The target is uracil phosphoribosyltransferase from Mycoplasmoides gallisepticum.

Target sequence: MKNFIFNHPLISDKLSKMRDVNTGYNFFKQLLTEITTLMMYEVGKGYELEEISVTTPLATTKAHKLKHNFVIVPILRAGLGMVDGVHNVIPTARVGHIGLYRDEKTFQPVEYYSKFPQTMDDGHVIVLDPMLATGASVIKAISLVKNIQPKKPRSIKFMGLLGAPEGLKALNQAHPDVDVYLACLDEKLNDKNYIYPGLGDAGDRIFGTK

Starting minibinder sequence: DIMKKFIKELGKFVKFMLKKARTEEGIQALKKDFIEILRHQLRNEGINFEDYKEELEKVLDKLIEEHKEELRRQ

Predicted starting complex, target first:
């Protein structure tokens, strides 16, 4: 497995603005889109290419394209805020969706919705959620992706904005084959299982619900 | 047709999420989420959402109103 924690001035600058309590939801979502696009430069480094012929105005020449299909899987709702950022650089990526709620009795994530594109077979999957707090939702979402029958993804990566060490550890233990990319790893979870110092509730801040 | 299929597959999701929404503002926020999910699903099939935006919004508004009516009867 690979855990990549970004340390880039452009990402750090934008993340500081997202943390600011005074940043409104429009700017918050714009910053999330920008950071997601920037993170894709690193996320994409290992993907295979295939040779193609390209006809320019001057000549036909050898060139390259990404070899395999892409599927991005936002975890609803907050993960929806990252989709446009990926599409800025992989516009052909198809989008799956996973909706989870926490069972009031067991406190475990339970699926209420999932839908995946028919072209999941042998493709690269990137699961999206801006917050890797306890890890429970991300772990469940990745299990759902792995259990798609009869098709298997070629790879599964997770991309998030903020994580806590507790959630990263849990995710690495549950899915050691999944590479994890975070814009920042924060100090800890607080008593209410929020990422600390964090930025509050990402869903509320993306969608303007508080 | 493919539009009706997408709307039917989202019907359970719409009903589930609307159970949590008690205000008109909450319902409209969820409607935006539904539209974005539909846009993604159409894009997956190579279909331009903008060509069907008005039709899809009308169908979604109808589903939302049917849910509100069911709640009033309870």
């Amino acid at each position: 497995m690979k855990n990549f924690i970004f340390n880039h001035p452009l990402i750090s600058d934008k993340l500081s603005k997202m943390r600011d309590v005074n940043t409104g939801y429009n700017f918050f979502k714009q910053l999330l889109t920008e950071i997601t696009t920037l993170m894709m430069y690193e996320v994409g480094k290992g993907y295979e290419l295939e040779e193609i012929s390209v006809t320019t105005p001057l000549a036909t020449t050898k060139a390259h394209k990404l070899k395999h299909n892409f599927v991005i899987v936002p975890i609803l709702r907050a993960g929806l805020g990252m989709v446009d950022g990926v599409h800025n650089v992989i516009p052909t990526a198809r989008v799956g969706h996973i909706g989870l709620y926490r069972d009031e009795k067991t406190f475990q994530p339970v699926e209420y919705y999932s839908k995946f594109p028919q072209t999941m077979d042998d493709g690269h999957v990137i699961v999206l959620d801006p917050m890797l707090a306890t890890g429970a939702s991300v772990i469940k979402a990745i299990s759902l992706v792995k259990n798609i029958q009869p098709k298997k993804p070629r790879s599964i990566k997770f991309m998030g904005l903020l994580g806590a060490p507790e959630g990263l550890k849990a995710l690495n233990q549950a899915h050691p084959d999944v590479d994890v990319y975070l814009a920042c790893l924060d100090e800890k979870l607080n008593d209410k299982n929020y990422i600390y110092p964090g930025l509050g509730d990402a869903g509320d801040r993306i969608f303007g619900t508080k | 047709d493919i539009m009706k299929k997408f709307i039917k597959e989202l019907g359970k999701f719409v009903k589930f999420m609307l159970k949590k929404a008690r205000t008109e503002e909450g319902i409209q926020a969820l409607k935006k989420d539904f539209i974005e999910i539909l846009r993604h699903q159409l894009r997956n099939e190579g279909i331009n959402f903008e060509d069907y935006k008005e039709e899809l919004e009308k169908v979604l508004d109808k589903l939302i109103e049917e849910h509100k009516e069911e709640l009033r009867r309870q």

All structures and binding outcomes here are computed predictions, not measurements.

Trial 1 makes D33H, H40V, Q41Y and R43S in the binder's second helix, and is predicted to destabilize the complex greatly. The original side chains form a salt bridge to target Arg77 and hydrogen bonds to target His97, Tyr113 and His87, respectively. The variant cannot be placed reliably, and no single mutation can be blamed. The starting sequence remains the working design.

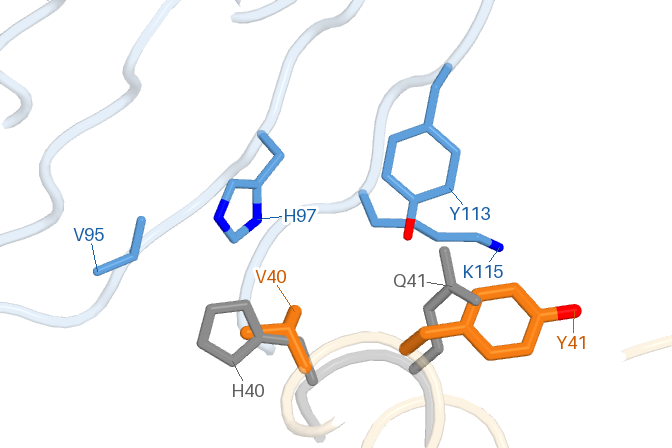
H40V and Q41Y near target Val95, His97, Tyr113 and Lys115, with the old binder overlaid on the new pose (old side chains gray, new orange, target blue). Dashes in these pictures mark polar contacts in a single prediction; the discussion ignores those that don't recur across predictions.

Trial 2, N44D, is expected to give a far weaker binder and is dropped. Binder Asn44 lies against target Arg94 and Val95 and hydrogen-bonds to the Val95 backbone. Aspartate keeps that bond, but loses the Val95 packing and the bond from its own backbone to Arg94. Even beside an arginine, a charge may be costly to shield from water.

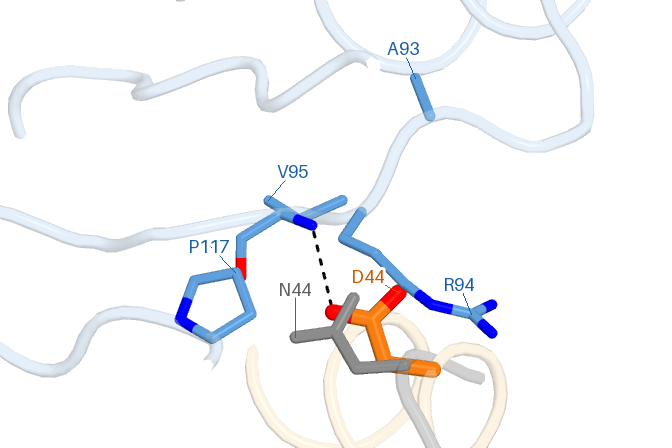
N44D beside target Arg94, Val95 and Pro117.

Trial 3, F16V in the first helix, leaves predicted affinity about the same and is not kept. The binder's phenylalanine rests on target Tyr101 and Tyr112, whereas valine hardly reaches the target. Binder Lys20 now meets both rings, which may compensate.

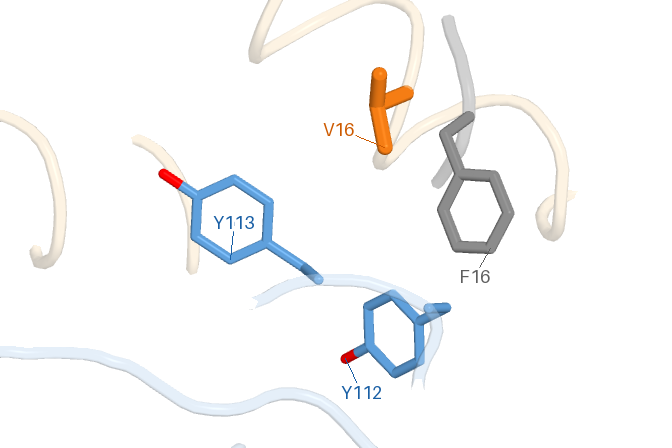
F16V near target Tyr112 and Tyr113, with the old binder overlaid on the new pose.

In trial 4, H40L, the modelled interface deteriorates, so binder His40 stays. Leucine covers the same target patch of Val83, Val95 and His97 but cannot hydrogen-bond to His97. Binder Asp33 also loses its salt bridge, and binder Asn44 its bond to target Arg94, so the cost may arise partly elsewhere.

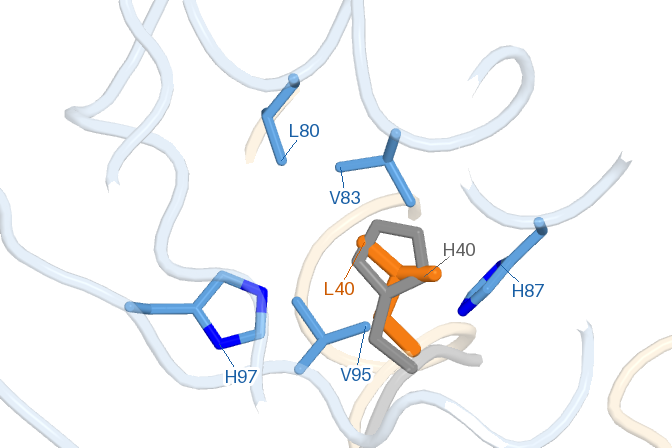
H40L against target Val83, Val95 and His97.

Trial 5, M17E, is expected to enhance affinity and enters the working design. Methionine in the binder's first helix simply touches target Tyr112. Glutamate keeps that contact, adds a hydrogen bond to the tyrosine and reaches target Arg77. A carboxylate plausibly suits a site offering a donor and a positive charge.

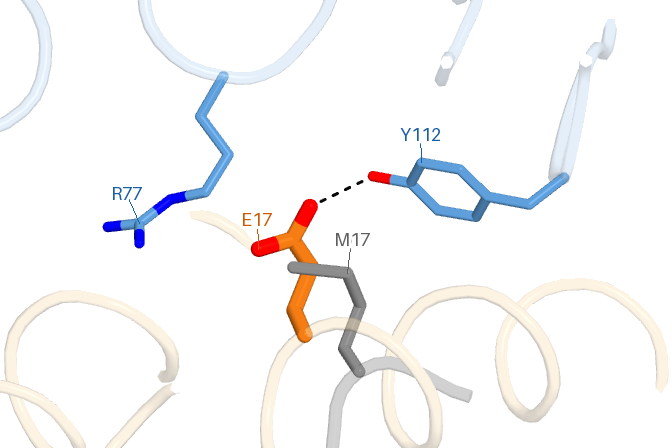
M17E beside target Arg77 and Tyr112.

Trial 6, Q41L, underperforms in silico and is set aside. In the working design, Gln41 hydrogen-bonds to target His97 and Tyr113 and leans on target Lys115. Leucine only grazes these residues, suggesting that the site rewards a polar amide over hydrocarbon of similar size.

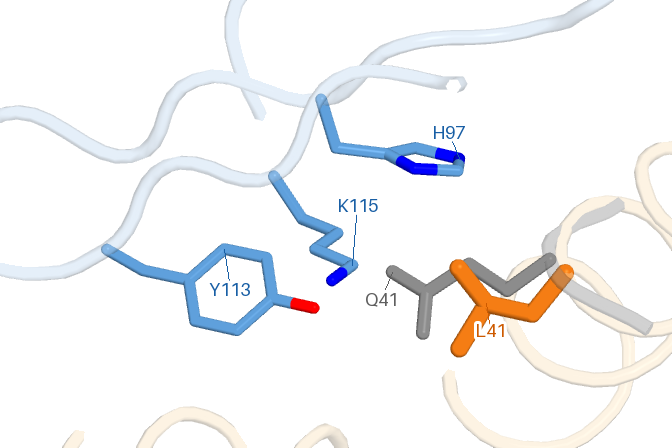
Q41L among target His97, Tyr113 and Lys115.

Trial 7 combines E17Y, G26T, H40M and N44V, and is expected to reduce affinity sharply. Binder Gly26 only brushes target Thr209, but the other replaced residues hydrogen-bond to target Tyr112, His97 and the Val95 backbone. Losing those bonds is a plausible cause, though the variant has no dependable pose to inspect. None of these mutations is kept.

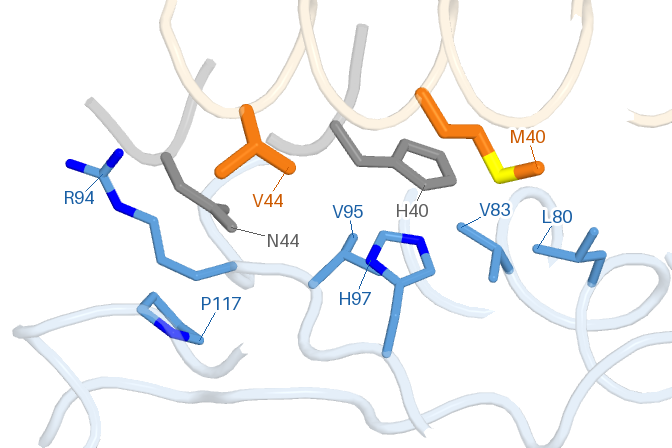
H40M and N44V near target Val83, Arg94, Val95 and His97.

With F6N, E9D, E25R and L42A in trial 8, the modelled interface improves greatly, and all four join the working design. Binder Asn6 adds a hydrogen bond to target Lys115, which phenylalanine only touched, while binder Asp9 preserves the salt bridge to that lysine. Binder Arg25 reaches target Tyr25 and Gly208, where glutamate had no lasting partner. Position 42 stays off the interface. The new contacts may explain the gain, but the credit belongs to the group.

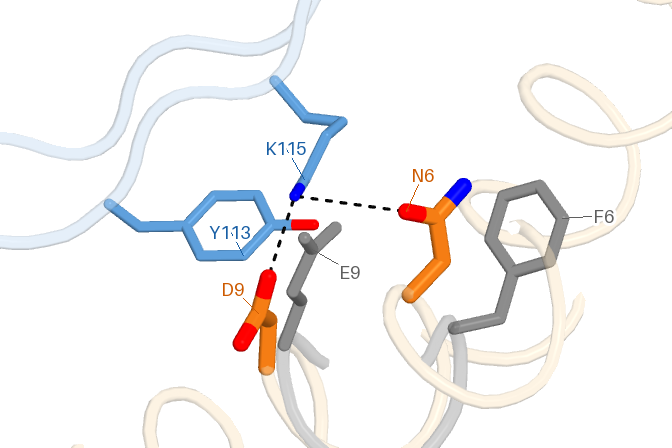
E9D and F6N beside target Tyr113 and Lys115.

Trial 9 makes F13Y, E17M, R25E and H40L, and probably underperforms in silico, so the working design stands. Binder Tyr13 retains phenylalanine's contacts with target Leu76, Tyr112 and Tyr113 and adds Gly99. The other mutations give up hydrogen bonds to target Tyr112 and His97 and the reach to target Tyr25 and Gly208, losses that may outweigh the addition.

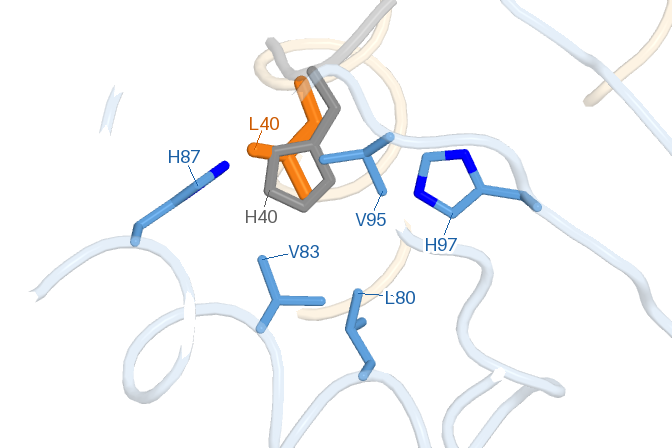
H40L near target Leu80, Val83, Val95 and His97.

Trial 10, F34A, is predicted to stabilize the complex slightly and is carried forward. Neither side chain contacts the target consistently, so the effect is presumably indirect. Binder Glu17 gains a salt bridge to target Arg77, which binder Phe13 now also touches, while binder Gln41 loses its bond to target His97. Removing a bulky ring may let the helices settle differently.

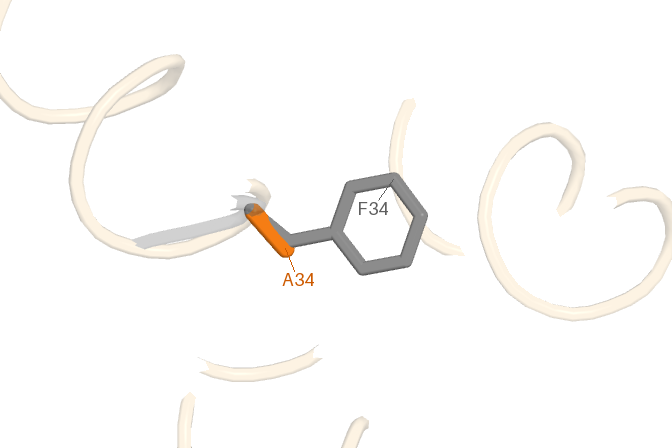
F34A, with no target residue close enough to draw.

Trial 11 brings L38F, H40L, Q41L and R43M, with little change in expected affinity, and is not adopted. Position 38 remains out of contact. The others surrender hydrogen bonds to target His97, Tyr113 and the Pro91 backbone, while their nonpolar replacements lie against target Val95, His97, Lys115 and His87. Packing may offset the lost bonds, but the contacts do not clearly explain the tie.

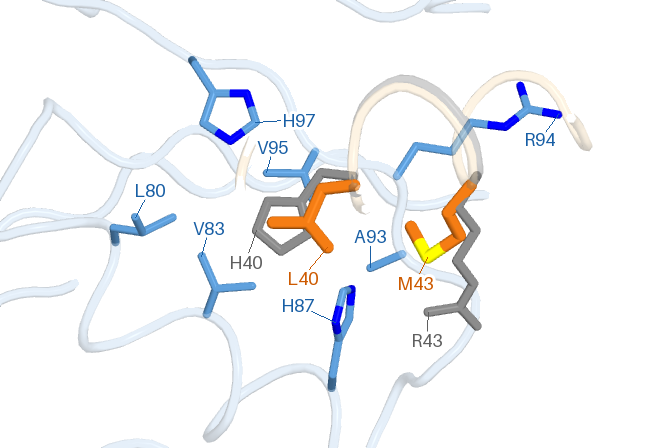
H40L and R43M near target His87, Val95 and His97.

Trial 12 makes Q41L alone in the present working design, and is expected to give a slightly weaker binder. Leucine touches target His97 and Lys115 but forfeits the hydrogen bond to target Tyr113. The penalty may be milder than in trial 6 because glutamine here already lacks its His97 bond. Binder Gln41 stays.

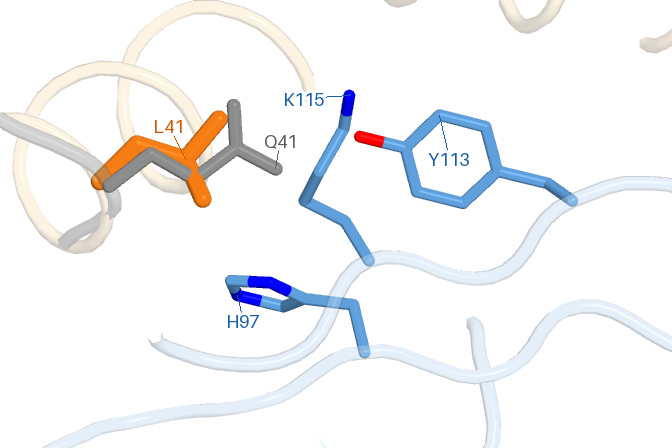
Q41L beside target His97, Tyr113 and Lys115.

Trial 13, I2T, performs on a par with the working design in silico and is not retained. Binder Ile2 rests against target Gln118, which the smaller threonine scarcely reaches. The salt bridge from binder Glu17 to target Arg77 also disappears, suggesting that neither contact is decisive.

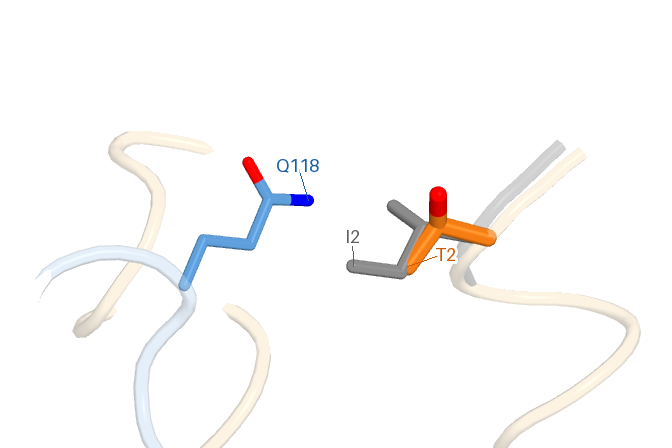
I2T near target Gln118.

Trial 14 combines F16Q, E36K, H40L and R43M, and predicted stability is essentially unchanged. Binder Lys36 turns a like-charge approach to target Asp84 into a salt bridge, and binder Met43 meets target His87. Meanwhile, position 16 loses target Tyr101, and positions 40 and 43 lose their hydrogen bonds. Gains and losses may cancel, and the working design stays as it is.

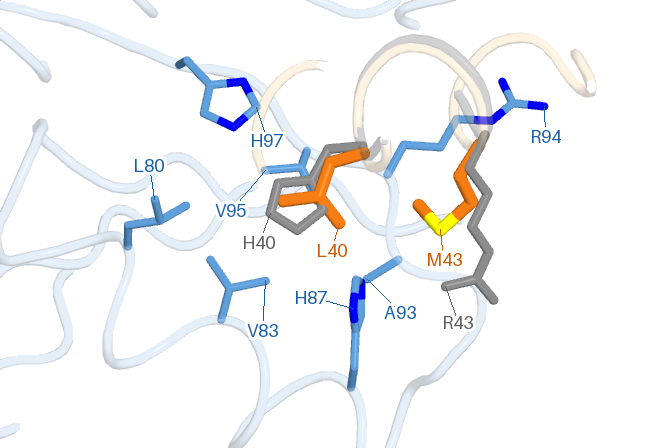
H40L and R43M beside target Val83, His87, Val95 and His97.

Trial 15, H40L alone, leaves expected affinity about level and is not kept. Leucine still covers target Val95 and His97 without the hydrogen bond, and binder Arg43 gains a bond to the backbone of target Ala93. Unlike in trial 4, binder Asp33 and Asn44 lose no polar contacts, so this mutation's cost seems to depend on its surroundings.

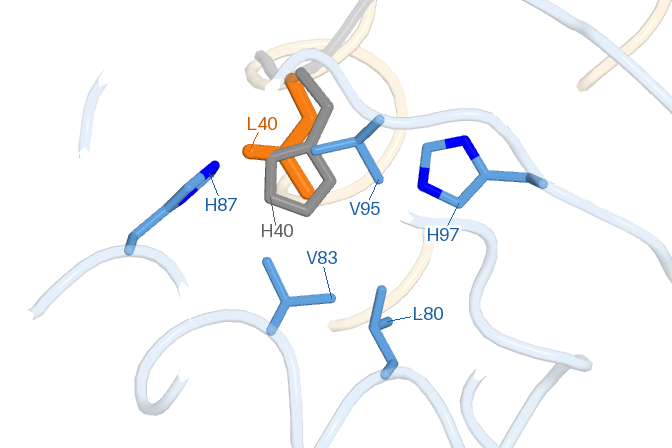
H40L among target Val83, His87, Val95 and His97.

The best design overall comes from trial 10. It carries F6N, E9D, M17E, E25R, F34A and L42A, has a confidently modelled interface, and is expected to be a far stronger binder than the start.

Final sequence: DIMKKNIKDLGKFVKFELKKARTERGIQALKKDAIEILRHQARNEGINFEDYKEELEKVLDKLIEEHKEELRRQ

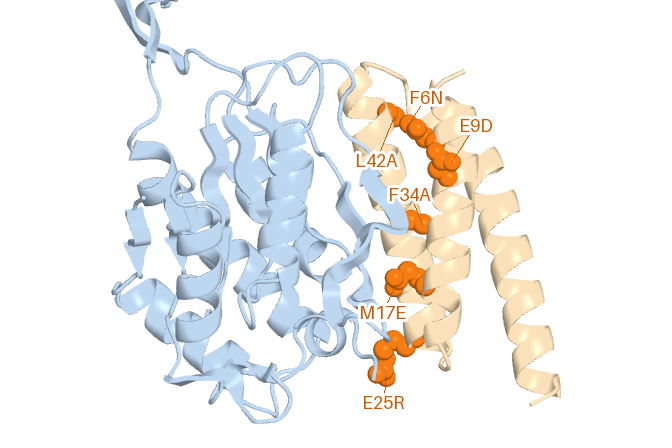
The whole final complex, with the target pale blue, the binder pale orange and side chains that differ from the start as orange spheres.

Against this target, the predictions favor a hydrophobic center surrounded by well-matched polar groups. Binder Phe13 and Ile37 supply that center, together covering target Leu76, Leu80, His97, Tyr112 and Tyr113. Single mutations support glutamate at binder position 17, facing target Arg77 and Tyr112; glutamine at 41, bonding to target Tyr113; neutral asparagine at 44, against target Arg94 and Val95; and, slightly, alanine at 34. Binder Asn6 and Asp9 at target Lys115, and binder Arg25 at target Tyr25 and Gly208, are favored only as a set that includes Ala42.

The predictions disfavor aspartate at binder position 44 strongly, and leucine alone at 41 more mildly. Positions 2 and 16 tolerate smaller side chains, while leucine at 40 matches histidine only in some backgrounds. Replacing several of the second helix's hydrogen-bonding residues at once is at best neutral in silico, and at worst leaves no reliably modelled complex.